Client: A tryptophan sits on one strand of this site, within reach of both antibody chains. The target is a DUF1036 domain-containing protein from Streptosporangiales, possibly just one domain of it.

The target sequence is: MELGPGHFTAYCVSLGWEWVEYRESPAPGAYCVKRKGDTMYLTQSRLDAGCRWRYHDPQAFHRFKGKSNYCYAYR

The starting antibody Fv is: VH: EVQLVQSGAEVKKPGESLKISCKGSGYTFTYYLTGWVRQMPGKGLEWMGVILPSENFIRYSPSFQGQVTISADKSISTAYLQWSSLKASDTAMYYCARGNINEGWSPPSEGFDVWGKGTTVTVSS VL: QSVLTQPPSASGTPGQRVTISCSGSSSNIGRYSVYWYQQLPGTAPKLFIYRNNQRPSGVPDRFSGSKSGTSASLAISGLRSEDEADYYCAAGDSSISAAVFGTGTKVTVL

Predicted starting complex, target first:
Amino acid sequence: MELGPGHFTAYCVSLGWEWVEYRESPAPGAYCVKRKGDTMYLTQSRLDAGCRWRYHDPQAFHRFKGKSNYCYAYR
Amino acid sequence: EVQLVQSGAEVKKPGESLKISCKGSGYTFTYYLTGWVRQMPGKGLEWMGVILPSENFIRYSPSFQGQVTISADKSISTAYLQWSSLKASDTAMYYCARGNINEGWSPPSEGFDVWGKGTTVTVSS
Amino acid sequence: QSVLTQPPSASGTPGQRVTISCSGSSSNIGRYSVYWYQQLPGTAPKLFIYRNNQRPSGVPDRFSGSKSGTSASLAISGLRSEDEADYYCAAGDSSISAAVFGTGTKVTVL
Repeated sequence: MELGPGHFTAYCVSLGWEWVEYRESPAPGAYCVKRKGDTMYLTQSRLDAGCRWRYHDPQAFHRFKGKSNYCYAYR
Repeated sequence: EVQLVQSGAEVKKPGESLKISCKGSGYTFTYYLTGWVRQMPGKGLEWMGVILPSENFIRYSPSFQGQVTISADKSISTAYLQWSSLKASDTAMYYCARGNINEGWSPPSEGFDVWGKGTTVTVSS
Repeated sequence: QSVLTQPPSASGTPGQRVTISCSGSSSNIGRYSVYWYQQLPGTAPKLFIYRNNQRPSGVPDRFSGSKSGTSASLAISGLRSEDEADYYCAAGDSSISAAVFGTGTKVTVL
């Protein structure tokens, strides 16, 4: 079941970061970021947690819908 | 079809205010970054800043922070670029363009996949 | 202003290969994906390369991008007269928490 788009800047803010961005180093992927601070890589587990956070659904998970970040749930 | 429609050409005098617009259609406007790009006559492209309305996120290039205001009206799928007091050096072409937050992430990492045709702003005495 | 440096011009004859360099740093090209835009005279820019080396639908496969370290390159093989345009690279830059365009390269077909 499609829940809707992922909004990972809001998720990163909820964890004490400032925004989310894609980087290619040290590893390709999404990072929660602060201005002039450390970063946090968003593993698949963390992306799924972001979907659970956004939609308040313990079965939510992240997948790309084409090139877009989306959240789904098994029902 | 995805389109960005920009407001018409402007001829202004120094010290006047101006607000130009960029209306997105054919997509969910609030899910995508909308960015602004300046091109002074005969010069290259300059990244000014972006807005992501769904997350109330705005980011400016340091060169433009405090010089312009980027905003949006979600109810009419429109982004704005605004000056409180124009200078002759603001004479340029201004493009809006769509980034893809759903493919990538918030700035600075997004490319611009759809562009408006531009708004010419002329500021002269 | 953060700097992605491109040669001001490049030229070739029809059928030849032209390359355009984009020189940056660890805070931009070394960290973020590179994008390339074509700007035909009197028109808005158009995305030609995204994520270093990917082509949007409708962009000919004679355009290719690459990235190594803190530099990127756009190659045009089989150069045609319609390729005469300005070309810009772009990337994010963590030192300014924003993005930047390259200085631009005018490609001339001789």

Consultant: That tryptophan is W19. Numbering runs sequentially along each chain. Binder residues carry HC or LC, for heavy or light chain, and unlabelled residues are the target's. Every structure and binding outcome here is a computer prediction, with nothing measured.

Client: The first trial makes LC G30Y and LC Y32R in CDR-L1. The glycine's backbone hydrogen-bonds to S25, while the tyrosine lies against E21 and R23 and hydrogen-bonds to E21. How does affinity change?

Consultant: It probably stays about the same, so the parent sequence, our best so far, stands. LC Y30 rests on S25, and LC R32 forms a salt bridge with E21 and bonds to the Y22 backbone. Losing the S25 bond and R23 contact may offset those gains.

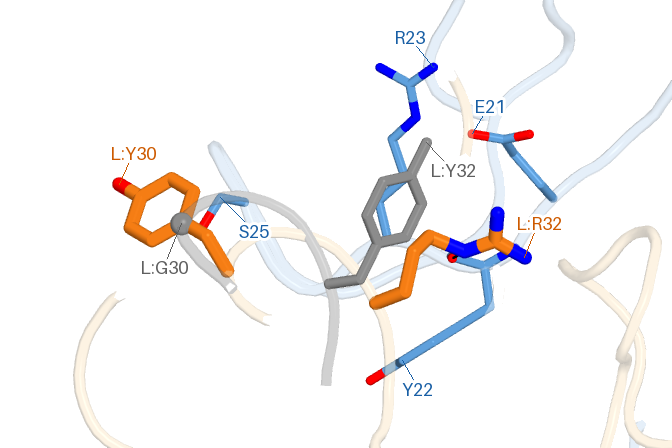
LC G30Y and LC Y32R near E21, Y22, R23 and S25, with old side chains gray, new ones orange and target residues blue. Throughout, dashed lines are the polar contacts of just the one model drawn; the discussion ignores those that don't recur across predictions.

Client: HC S106 in CDR-H3 shares a backbone hydrogen bond with V20. Where does HC S106Y land relative to the parent sequence?

Consultant: On par in the predictions, so it is not kept. The tyrosine bonds to T9 and leans on E21, but neighboring HC W105 loses touch with V20 and E21. It looks like an even trade.

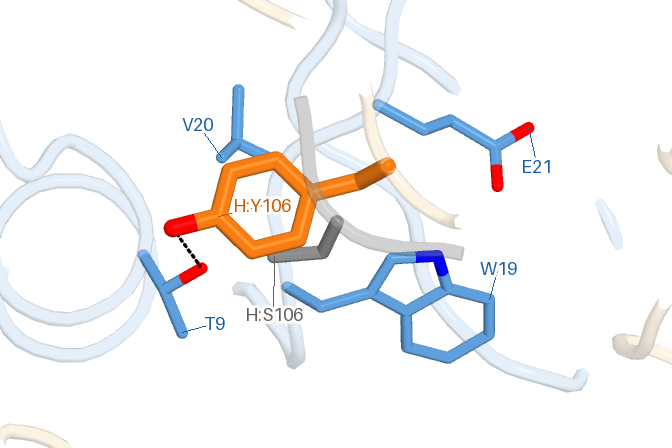
HC S106Y with T9, W19, V20 and E21.

Client: In the same loop, HC N102 rests against S68 and HC P108 grazes W19. Are HC N102D and HC P108L bad news for binding?

Consultant: Yes, predicted binding suffers, and both are dropped. The variant has no reliably modelled placement on the target, so contacts cannot explain the result.

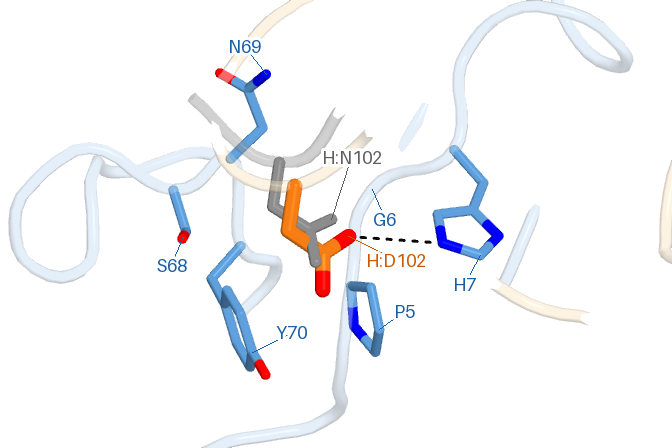
HC N102D with H7, S68, N69 and Y70.

Client: LC S33 in CDR-L1 hydrogen-bonds to E24. What does LC S33P do to affinity?

Consultant: It probably raises it, and the edit joins the parent sequence. Proline gives up that bond but nestles against Y22 and E24, while HC S106 gains a bond to the V20 backbone. The ring may both fill space and stiffen the loop.

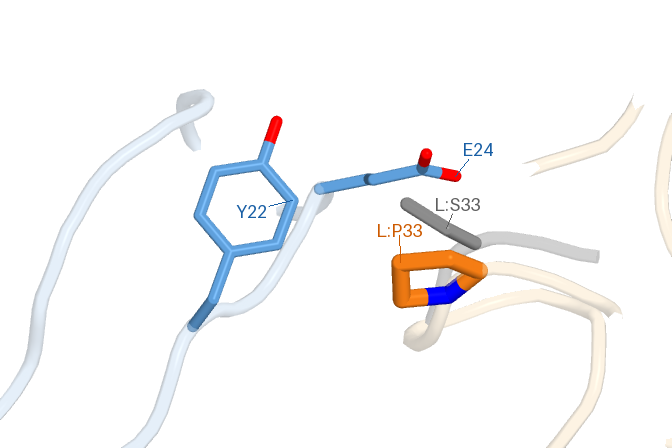
LC S33P beside Y22 and E24.

Client: HC F57 in CDR-H2 now touches T9 and W19, and framework residue LC Y50 hydrogen-bonds to K67. Where does a variant with HC F57N and LC Y50D land?

Consultant: Above the parent sequence in predicted binding, and both edits carry forward. The asparagine keeps T9 and bonds to the E18 backbone, while the aspartate forms a salt bridge with K67. Pairing that lysine with an acid plausibly helps, though neither edit appears alone.

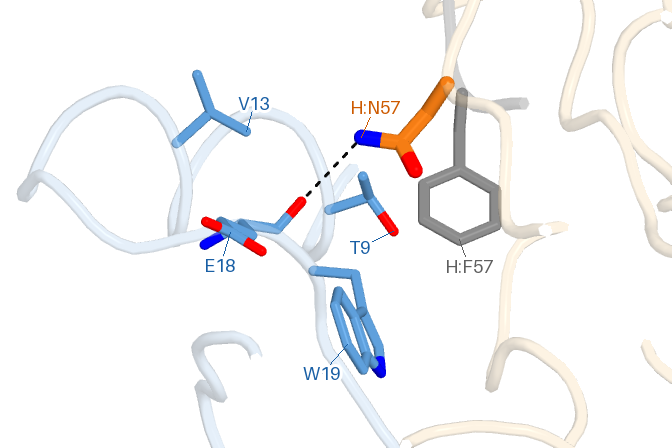
HC F57N among T9, V13, E18 and W19.

Client: HC E103 in CDR-H3 contacts P5 and hydrogen-bonds to H7. LC R31 in CDR-L1 lies against the like-charged R23 and shares a backbone bond with E24. Are HC E103P and LC R31L bad news?

Consultant: No, good news: predicted binding rises, and both enter the parent sequence. The proline sits against P5 and Y70, its backbone bonding to S68, and HC W105 gains a bond to the K67 backbone. The leucine keeps the E24 bond and touches S25. A better-seated loop and relief of charge repulsion could each contribute.

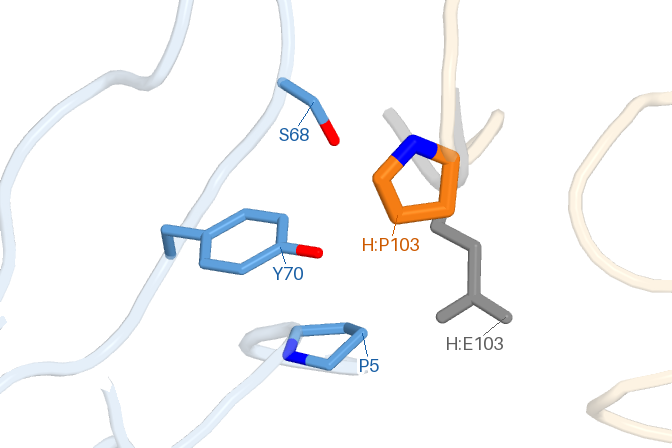
HC E103P near P5, S68 and Y70, with the old binder laid onto the new pose.

Client: HC I58 in CDR-H2 has no consistent target contact. HC W105 touches V20, E21, Y22, A30, S68 and N69, besides its K67 bond. How do HC I58T and HC W105Y change affinity?

Consultant: They probably lower it, so neither stays. The threonine also makes no lasting contact. The tyrosine keeps V20, Y22 and A30 and bonds to N69, but loses E21, S68 and the K67 bond. Its smaller ring may fit less well, though the pairing leaves that open.

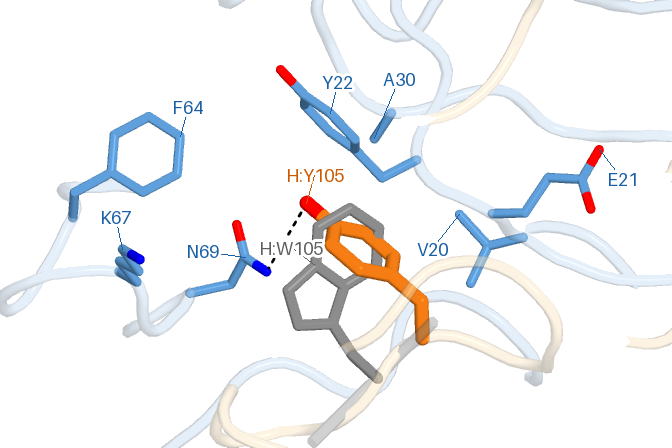
HC W105Y amid V20, E21, Y22, A30, K67 and N69.

Client: This trial pairs HC W105Y, at that same pocket, with LC S97R in CDR-L3, where the serine touches W19. Where does it land?

Consultant: Below the parent sequence, by prediction, and it is set aside. The tyrosine again bonds to N69 instead of K67. The arginine keeps W19 but brings its positive charge close to R35. Either change could be costly.

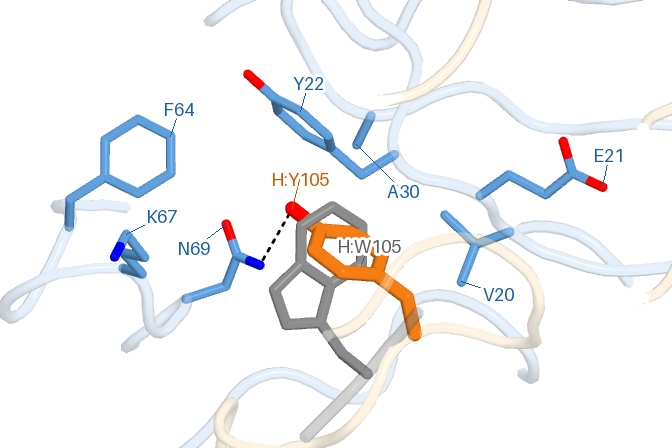
HC W105Y with V20, Y22, A30, F64, K67 and N69.

Client: HC S109 in CDR-H3 rests on Y22 and bonds to its backbone, while LC G30 only brushes S25. Do HC S109G and LC G30T hurt binding?

Consultant: Yes, binding is expected to suffer, and the parent sequence stands. The glycine loses hold of Y22, and the threonine merely skims E24 and S25. HC P103 and HC W105 also lose their S68 contacts, so a looser CDR-H3 is a possible cause.

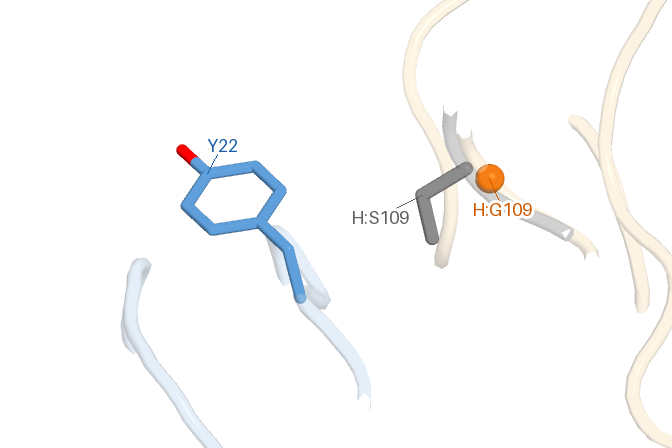
HC S109G beside Y22.

Client: Take HC W105Y alone, replacing the ring that spans from V20 and Y22 across to K67 and N69. What happens to affinity?

Consultant: It probably falls, so tryptophan stays. Tyrosine covers much of the pocket and bonds to N69, but the S68 contact and K67 bond go, and HC P103 loses S68 and Y70. This edit is enough to do harm, perhaps because tryptophan's larger ring and its NH group secure both sides of the pocket.

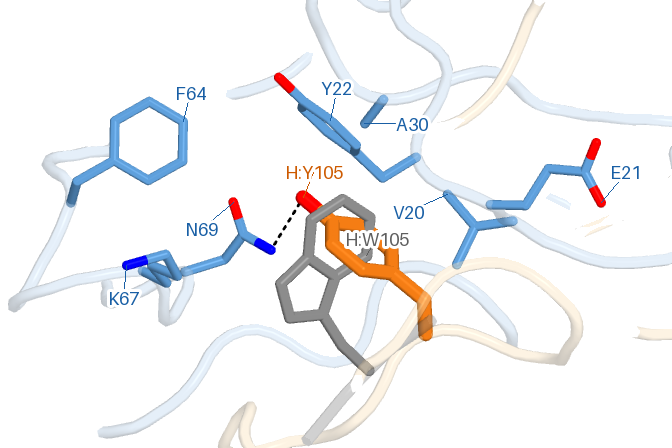
HC W105Y facing V20, E21, Y22, A30, K67 and N69.

Client: HC N57 now has only a glancing contact with T9. Where does HC N57Y land when combined with HC W105H in the tryptophan's pocket?

Consultant: Far below the parent sequence in the predictions, and both are discarded. HC Y57 reaches W19, but the histidine keeps only A30 and a bond to N69. An underfilled pocket would fit the tyrosine result, although HC N57Y may share the blame.

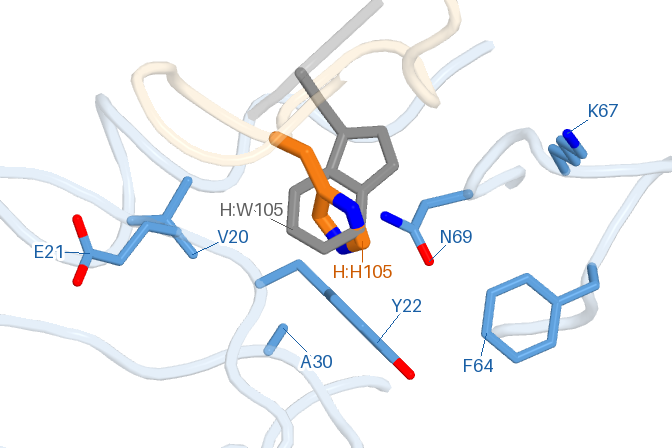
HC W105H among V20, E21, Y22, A30 and N69.

Client: LC L31 touches S25 and shares a backbone bond with E24. LC R51 in CDR-L2 lies against Y22 and the like-charged K67. Are LC L31I and LC R51K bad news?

Consultant: Yes, predicted binding suffers badly, and neither is kept. Isoleucine retains the E24 bond but trades S25 for R23, and lysine touches only Y22. The binder shifts, losing heavy-chain bonds to H7 and S68. These positions may help set its orientation, but their effects cannot be separated.

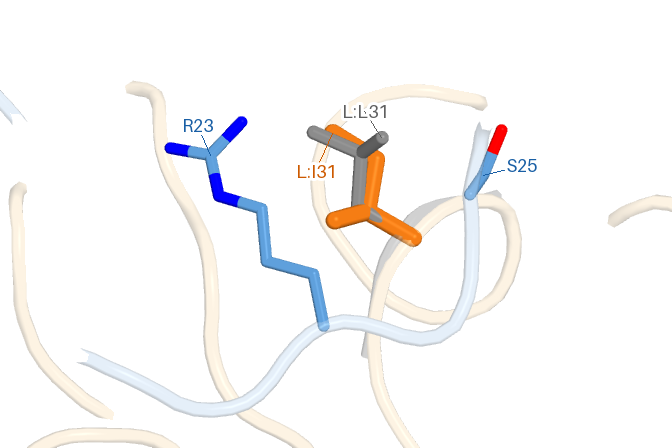
LC L31I near R23 and S25.

Client: How does LC S97R alone change affinity, replacing the serine against W19?

Consultant: It probably lowers it, so serine remains. Arginine touches W19 and R35, and repulsion from R35 is the likely cost. HC P103 and HC W105 also lose their hold on S68.

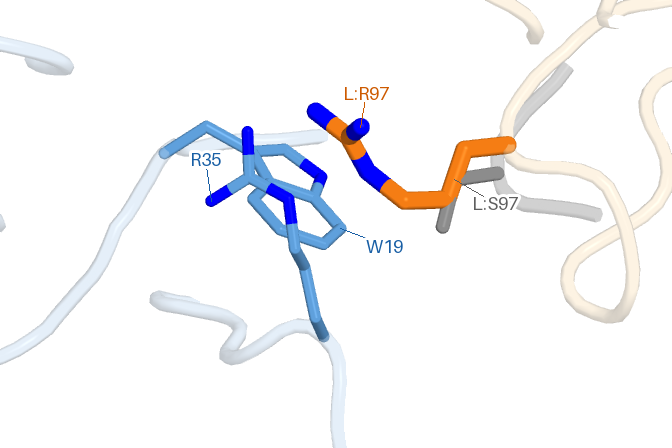
LC S97R beside W19 and R35.

Client: HC S106 now contacts E21 and Y22 and bonds to the Y22 backbone, while LC L31 still holds E24 and S25. Where does HC S106V with LC L31V land?

Consultant: Below the parent sequence in modelled binding, so both are dropped. HC V106 touches W19 and pairs backbones with V20, giving up Y22. LC V31 keeps E24 but moves to R23, as isoleucine does. The lost hydroxyl or the branching close to the backbone could be responsible.

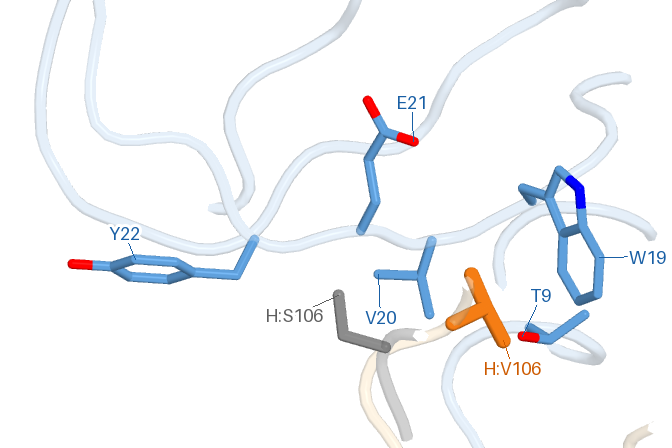
HC S106V with T9, W19, V20, E21 and Y22.

Client: In CDR-H3, HC N100 and HC N102 make faint contact with K67 and S68, respectively. Are HC N100Q and HC N102Q bad news?

Consultant: Yes, predicted binding drops sharply, and the parent sequence is unchanged. HC Q100 still only grazes K67, while HC Q102 meets S68 and bonds to Y70. However, HC I101 and HC P103 lose S68, and HC E55 loses its H7 bond. The longer side chains may unsettle the loop.

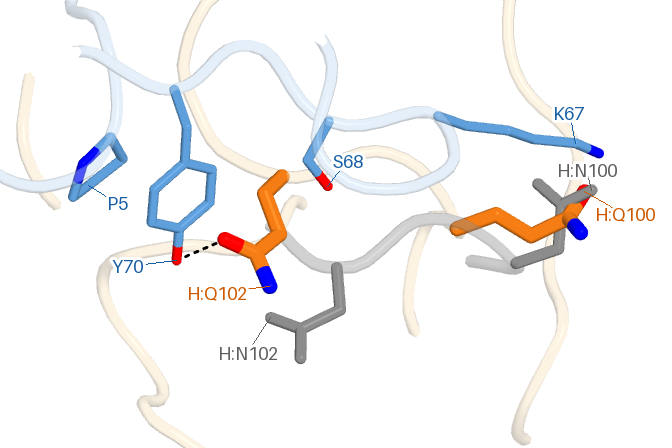
HC N100Q and HC N102Q near P5, K67, S68 and Y70.

Client: Which design comes out best overall?

Consultant: The one carrying LC S33P, HC F57N, LC Y50D, HC E103P and LC R31L. It is predicted to bind far better than the starting design, with a confidently modelled interface.

Its sequence is: VH: EVQLVQSGAEVKKPGESLKISCKGSGYTFTYYLTGWVRQMPGKGLEWMGVILPSENNIRYSPSFQGQVTISADKSISTAYLQWSSLKASDTAMYYCARGNINPGWSPPSEGFDVWGKGTTVTVSS VL: QSVLTQPPSASGTPGQRVTISCSGSSSNIGLYPVYWYQQLPGTAPKLFIDRNNQRPSGVPDRFSGSKSGTSASLAISGLRSEDEADYYCAAGDSSISAAVFGTGTKVTVL

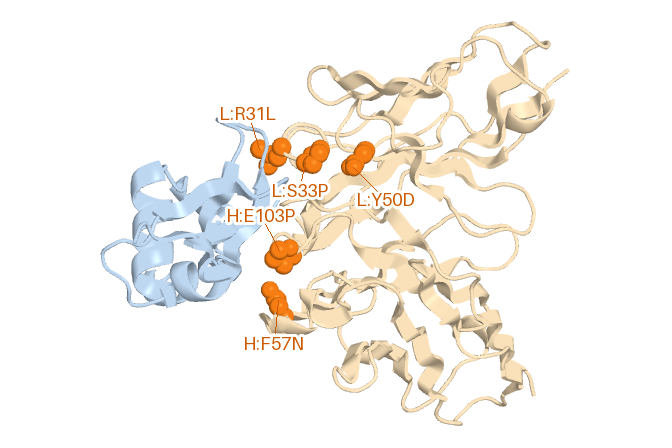
The whole final complex, with the target pale blue, the binder pale orange and side chains that differ from the start as orange spheres.

Client: So what does this target want from a binder?

Consultant: The predictions favor tryptophan at HC 105, filling the pocket around V20, Y22, A30 and N69 and bonding to the K67 backbone. Around it, they favor proline at HC 103 against P5 and Y70, and serines at HC 106 and HC 109 bonding to the Y22 backbone. Proline at LC 33 suits Y22 and E24, the only gain traced to a single edit.

The favored design also offers an acid at LC 50 for K67, leucine at LC 31 beside S25, and asparagine at HC 57. It retains HC E55 for H7, LC Y32 for E21 and R23, LC R51 against Y22, and LC N52 and LC K67 for E24.

The predictions argue against smaller rings at HC 105 and arginine at LC 97, near R35. Evidence from paired edits also cautions against isoleucine or valine at LC 31 and against replacing the asparagines at HC 100 and HC 102.